# Editing a nanobody against gamma-glutamylcyclotransferase

An arginine in a loop of the target, a gamma-glutamylcyclotransferase from Hyphomicrobiales, meets aspartates from both CDR1 and CDR3 of our starting nanobody. Nearby, CDR3 reaches across a surface of helices and strands. All structures and outcomes here are computed, and none has been checked by experiment.

Target sequence: MTDMIAVFGYGSLVNQATLPPGTPSIPGTLSGFRRAWRIAGKTPIGHTCGLTAEPADGSAIRGTLILYPRSELADLDEREWRYDRHDLDLAAFSPDGDAAAAPTTRIVYRVKREHERWGDEDHPVIQSYVDCVLRGYFERWGVLGVRHFVETTAGWQVPIRRDRAEPRYRRAVRITAEEEDLFDRILAEAGARWID

Starting nanobody: EVQLVESGGGLVQPGGSLRLSCTTSTSNYPIYDRGWYRQAPGKQRELVASILLDGTARYADSMKGRFTISRDNARNTVFLEMNNLTTEDTAVYYCNAFVWKTILIQKDYWGQGTQVTVSS

The two are predicted to dock like this:
Amino acid sequence: MTDMIAVFGYGSLVNQATLPPGTPSIPGTLSGFRRAWRIAGKTPIGHTCGLTAEPADGSAIRGTLILYPRSELADLDEREWRYDRHDLDLAAFSPDGDAAAAPTTRIVYRVKREHERWGDEDHPVIQSYVDCVLRGYFERWGVLGVRHFVETTAGWQVPIRRDRAEPRYRRAVRITAEEEDLFDRILAEAGARWID
Amino acid sequence: EVQLVESGGGLVQPGGSLRLSCTTSTSNYPIYDRGWYRQAPGKQRELVASILLDGTARYADSMKGRFTISRDNARNTVFLEMNNLTTEDTAVYYCNAFVWKTILIQKDYWGQGTQVTVSS
């Protein structure tokens, strides 16, 4: 018997293509949080800005609980070296449907205080990463899911570097021209801007 | 631990063709994608082509129309068909597999490389 916990995904982990096929995930809403483009730093793909979750009273974000072996948490913590692991209250997550099998230990990774820094011109958001995330939200909740993601994420003043021709994100996904137009339109409505 | 073995390199004249192959050992999780990279003397390793779990292929712009990536899942093998080769294609070609190590962690694995030399 494997002792399982649940990891709340709020970015690329919502996209099932980033997970092994058949990985169980439970869609729902996490209360008391927003997303933010607040992990500016040097990465293997250059100077970029990553996504975090942060406490925000009265706010809620959609995402997924992903079942994960407790015995492998140390490896995950090491992989997520810029993040701290935080326990979630059981009442904070509201599943979309019946979640009777969900573990009672639930966690979220959010950026360490020393790495918490808004993106800027020199640390842009990477378009191929955003595409992966928005495709995950689109597949799970449709257009309204994409709009909700954008509306509940702070930091769209951080520029988005175009990279669809040569995606920098290692887990980049292929999206259709219709999806490109949809995502770009919704992002533009939120004040996003693109750089090369 | 995933092991990768490349073959099919060698010396070829300009305009010629080669077929590279790369066989992987099995892993506990599916392989996210397979790829071919190359590194010419004095240059950084660069993507040539990749093929995702869903079968979608991607090519670097300079290889457009000349190279084809494909995979044979029954043999755990990925191929790179290289046509109309030029001296600029001379490099060590590396096979890559991007594999889920755990549900949430992925890792790149690399072969030892196979030399392709395009010379008259």

Numbering runs sequentially along each chain, without an antibody scheme.

## Y32R and R58G

The binder's Tyr32, in CDR1, lies against target Arg171 and hydrogen-bonds to its backbone. Arg58, in CDR2, touches target Pro167 but sits near the like-charged Arg174. Together, Y32R and R58G appear to have little effect on predicted binding, so the start remains the best design so far. Arg32 keeps against Arg171 and bonds to the Ala172 backbone, though close to positive Arg170, while Gly58 makes no lasting contact. Gains and losses may cancel.

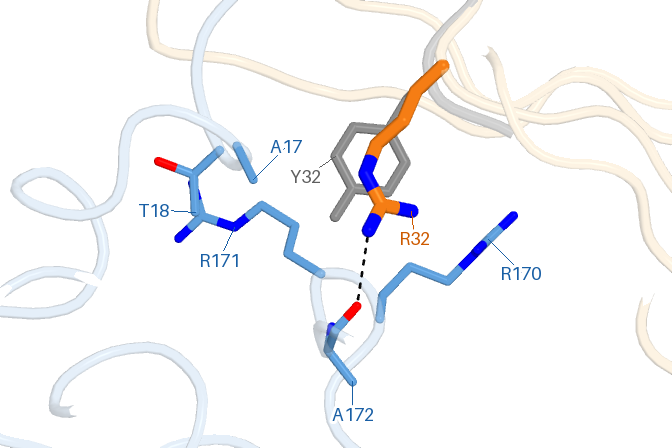
Y32R near target Arg170, Arg171 and Ala172, with the old side chain gray, the new one orange and target residues blue. These views use one predicted model apiece and draw its polar contacts as dashes; only those that persist from model to model count as bonds in the text.

## T102Y and D108Y

In CDR3, Thr102 hydrogen-bonds to target Tyr68 and touches Glu72, while Asp108 forms a salt bridge with target Arg170. In a word, the prediction for T102Y with D108Y is worse, and by a wide margin. The model cannot place this candidate reliably, and the pair alone cannot tell us which edit is responsible.

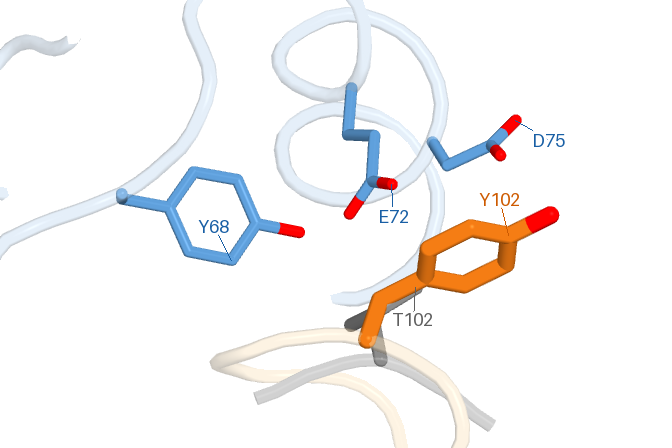
T102Y laid onto the earlier design's pose, beside target Tyr68, Glu72 and Asp75.

## R58G

This candidate removes only the Arg58 side chain, the one against target Pro167. According to the prediction, R58G makes the binder much worse at holding the target. Gly58 has no stable partner, and the binder's Thr56 and Ala57 both lose hold of target Arg174. Glycine may loosen this stretch of CDR2, a cost that Y32R apparently offset earlier.

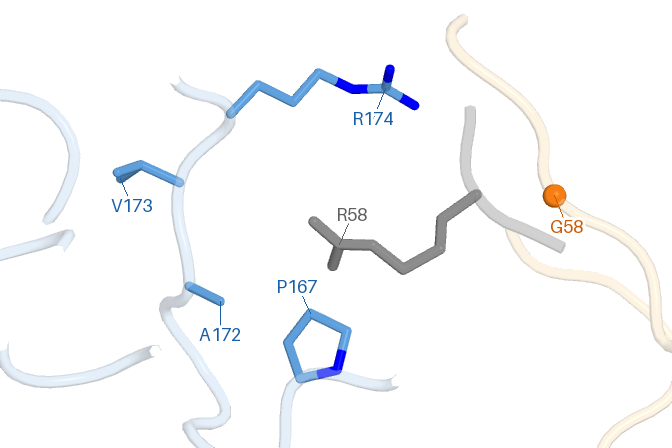
R58G beside target Pro167 and Arg174.

## D108L

Leucine replaces the binder aspartate paired with target Arg170. After D108L, the binder is expected to bind far more loosely. No convincing pose emerges, plausibly because leucine offers nothing to balance the arginine's charge.

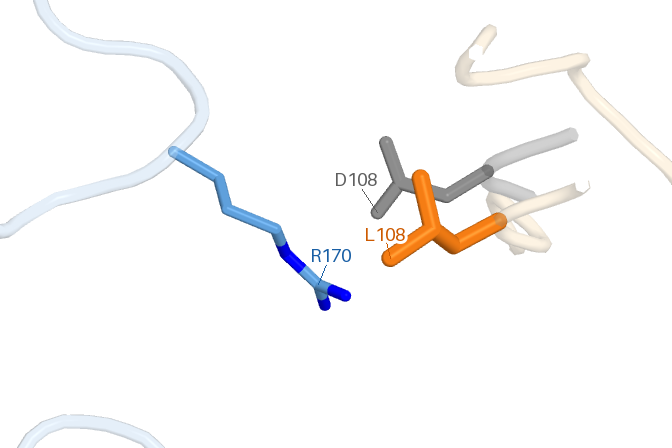
D108L beside target Arg170.

## I105G

The binder's Ile105, in CDR3, rests on Asp75, Leu76 and Arg79 of a target helix. For the I105G variant, predicted binding deteriorates sharply. Its placement is uncertain, but glycine both removes the packing surface and frees the backbone, and either could matter.

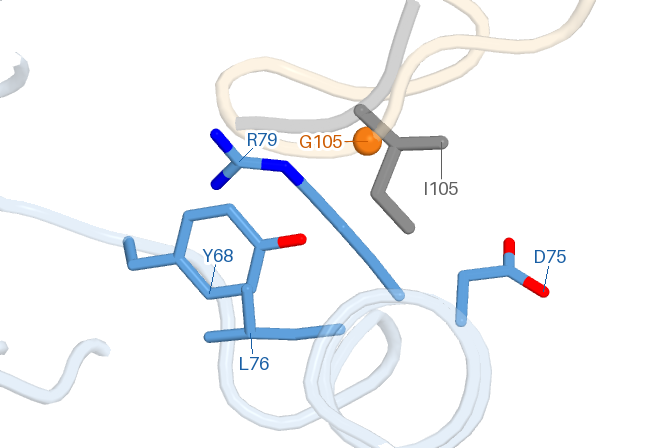
I105G beside target Asp75, Leu76 and Arg79.

## T102V

Valine keeps the shape of the binder's Thr102 without the hydroxyl that bonds to target Tyr68. The modelled outcome of T102V is a strongly destabilized complex. Val102 still touches Tyr68 and Glu72, and the binder's Ile103 gains target Thr23, so the missing hydrogen bond is the likely cost.

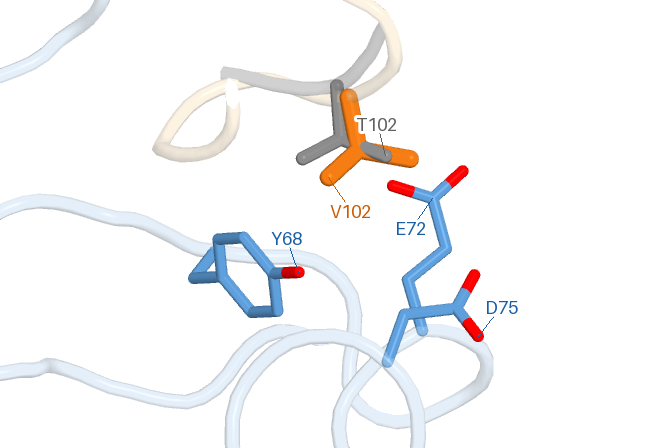
T102V beside target Tyr68 and Glu72.

## I105M

Methionine replaces the branched Ile105 against the target helix. I105M appears to impair predicted binding severely. Met105 reaches Asp75 and Arg79 but misses Leu76, and Ile103 again picks up target Thr23. Taken with glycine, this suggests that a snug fit against Leu76 matters.

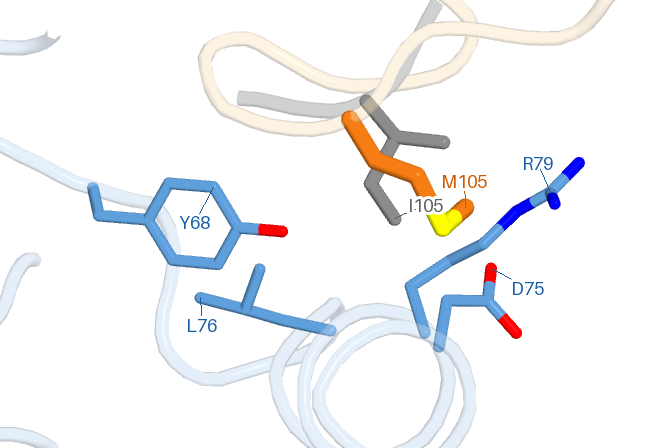
I105M beside target Asp75, Leu76 and Arg79.

## F98Q

The binder's Phe98, in CDR3, lies against target Arg170 and Arg171. My summary of the prediction for F98Q is much worse. There is no trustworthy pose to inspect, but glutamine lacks the aromatic face that arginines like to lie on.

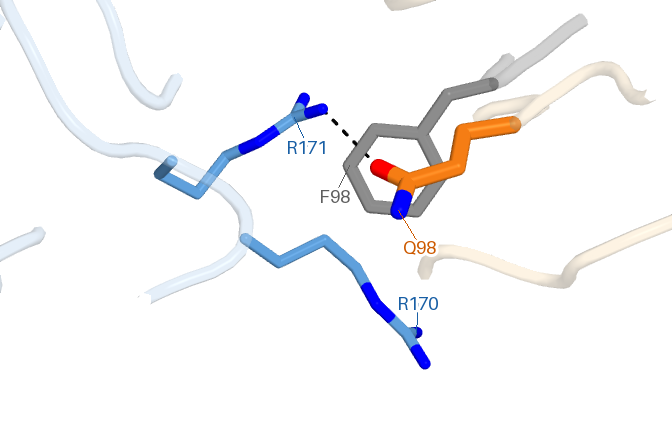
F98Q beside target Arg170 and Arg171.

## D108Y

Here tyrosine replaces Asp108, the partner of target Arg170, with Thr102 left alone. The model says D108Y leaves the binder far less able to hold the target, with no settled pose. This edit alone could account for the earlier pair's result, presumably through the lost salt bridge.

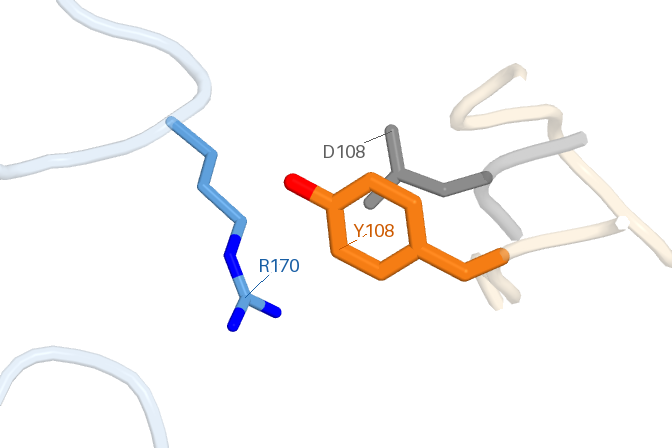
D108Y beside target Arg170.

## Q106L

The binder's Gln106, in CDR3, lies against target Arg171 and hydrogen-bonds to it and to the Thr18 backbone. After Q106L, the binder is predicted to bind tighter, and this becomes the best design so far. Leu106 keeps only the packing on Arg171, and the binder's Tyr29 leaves target Pro20. Perhaps leucine suits the arginine's aliphatic stem, and the hydrogen bonds barely repaid the cost of shedding water.

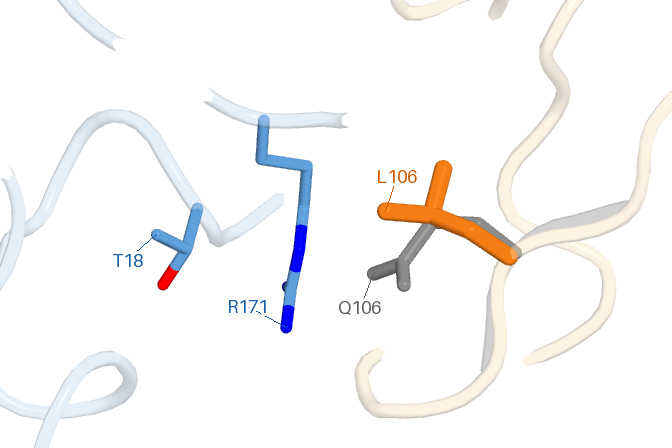
Q106L beside target Thr18 and Arg171.

## F98L

In the Q106L design, the binder's Phe98 rests on target Arg170. For the F98L variant, computed binding deteriorates. Leu98 still touches Arg170, so the contacts alone do not explain the drop. With glutamine also disfavored, I suspect the aromatic ring itself counts.

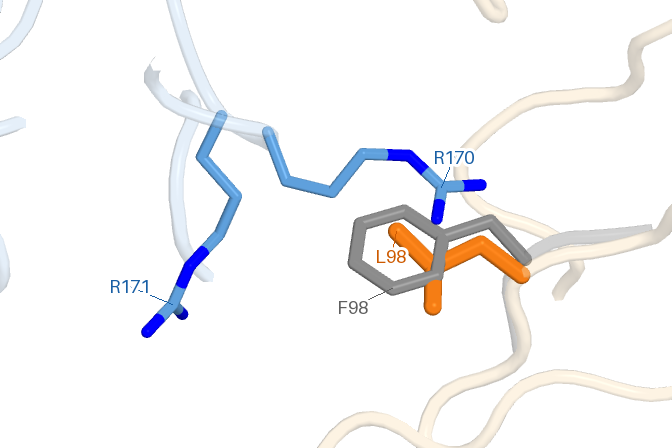
F98L beside target Arg170 and Arg171.

## Y29L and L53N

Neither Tyr29 in CDR1 nor Leu53 in CDR2 now has a consistent target contact. The predicted outcome of Y29L with L53N is a more stable complex, and both are carried forward. Leu29 stays clear of the target, Asn53 grazes target Pro21, and the binder's Pro30 gains target Pro20. These small shifts hardly explain the gain, and neither edit can take the credit alone.

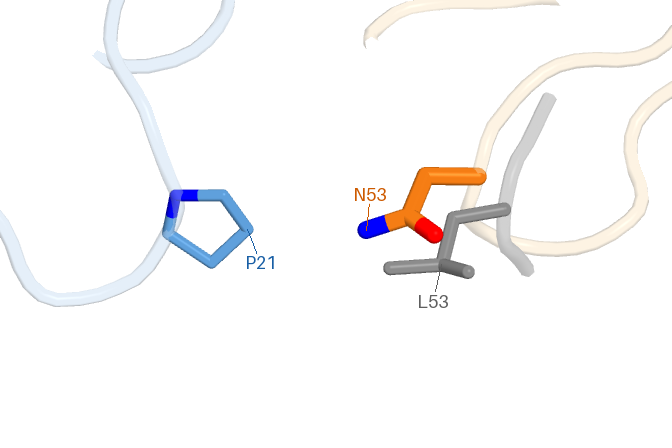
L53N beside target Pro21.

## Y32W and L106W

The binder's Tyr32 and Leu106 both lean on target Arg171. Y32W with L106W appears to impair binding in the model. Both tryptophans keep Arg171; Trp32 adds target Ala17, and Trp106 adds Leu13 and a hydrogen bond to the Thr18 backbone. However, the binder's Trp100 loses target Pro21, and Thr102 no longer packs against Tyr68. The combined bulk may push CDR3 out of place.

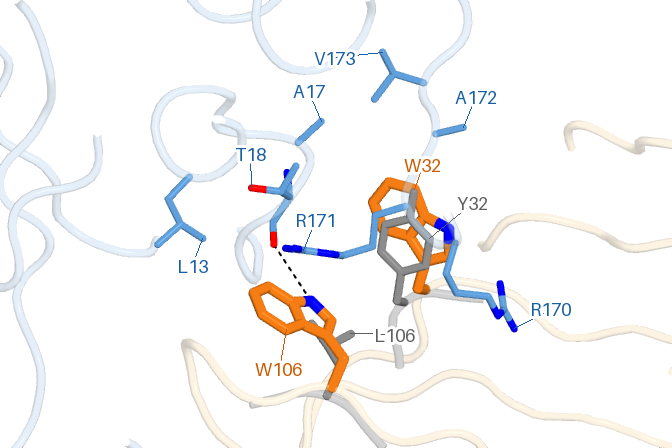
Y32W and L106W near target Leu13, Ala17, Thr18 and Arg171.

## D108E

Glutamate keeps the charge that Asp108 presents to target Arg170 but adds a methylene. The forecast for D108E, put briefly, is far worse. Glu108 finds no lasting partner, and the binder's Asn96, Phe98 and Trp100 lose contacts with target Arg170, Arg171 and Thr18, respectively. A new salt bridge from Lys101 to target Asp75, and Ile103 touching Thr23, do not compensate. Length seems to matter as well as charge.

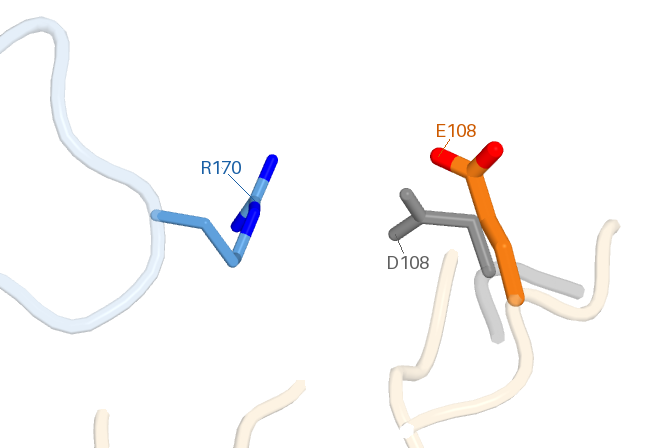
D108E beside target Arg170.

## I103P

The binder's Ile103, in CDR3, touches target Tyr68. According to the prediction, I103P makes the binder better at holding the target, and the edit is kept. Pro103 retains Tyr68 and adds target Pro20. Its ring may also stiffen the loop in a shape that fits.

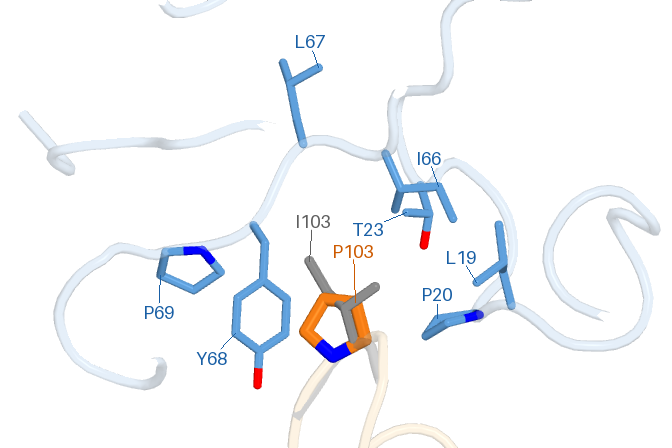
I103P between target Pro20 and Tyr68.

## L104R

The binder's Leu104, in CDR3, sits in a hydrophobic pocket of target Val7, Leu13, Ile66, Tyr68 and Leu76. After L104R, the binder is expected to bind much more loosely. Arg104 lies instead on Thr23, Tyr68 and Pro69, forming a salt bridge with Glu72. The pose shifts, bringing the framework against target Lys42 and Pro44, while the binder's Pro30, Phe98 and Trp100 lose contacts. The pocket probably cannot accommodate a charge.

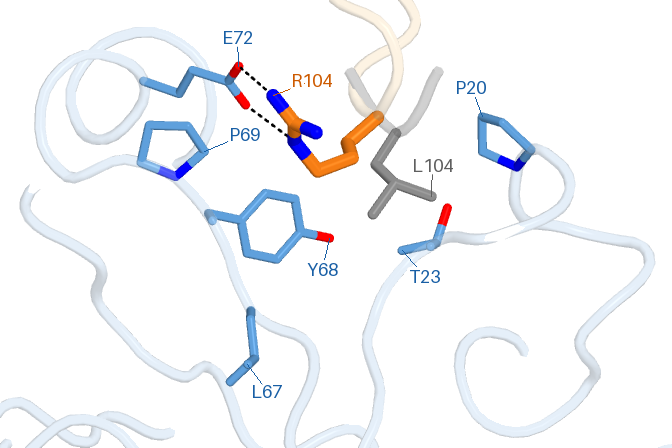
L104R near target Thr23, Tyr68, Pro69 and Glu72, with the old binder laid onto the new pose.

## The resulting design

The best design overall carries Y29L, L53N, I103P and Q106L. Its interface is confidently modelled, and its predicted binding is far better than the start's.

Final nanobody: EVQLVESGGGLVQPGGSLRLSCTTSTSNLPIYDRGWYRQAPGKQRELVASILNDGTARYADSMKGRFTISRDNARNTVFLEMNNLTTEDTAVYYCNAFVWKTPLILKDYWGQGTQVTVSS

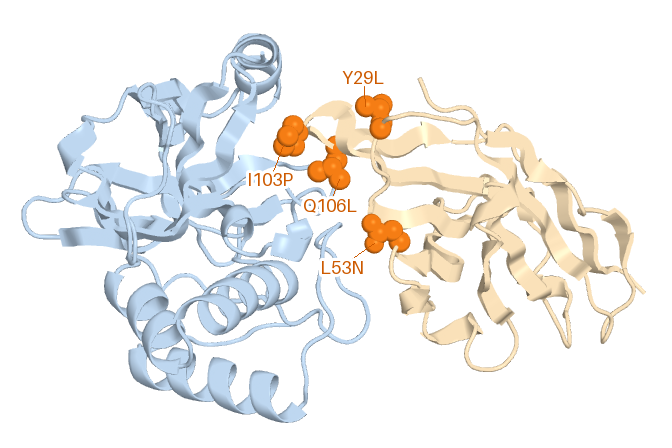
The whole final complex, with the target pale blue, the binder pale orange and side chains that differ from the start as orange spheres.

## What this target wants

The predictions favor a binder whose CDR3 joins the target's arginine loop to its hydrophobic pocket. At target Arg170, they favor aspartate at binder position 108 and an aromatic ring at 98, with the unedited Asp33 and Asn96 also in contact. On the pocket side, they favor the hydroxyl of Thr102, proline at 103, leucine at 104 and the branched Ile105. Leu106 suits target Arg171, and Trp100, never edited, covers target Thr18 to Pro20.

They argue against changing the charge or length of Asp108, putting a charge in the pocket, introducing glycine at 105 or on its own at 58, and installing tryptophans at 32 and 106 together. Even conservative edits can be costly in these models, and added contacts need not make a better design.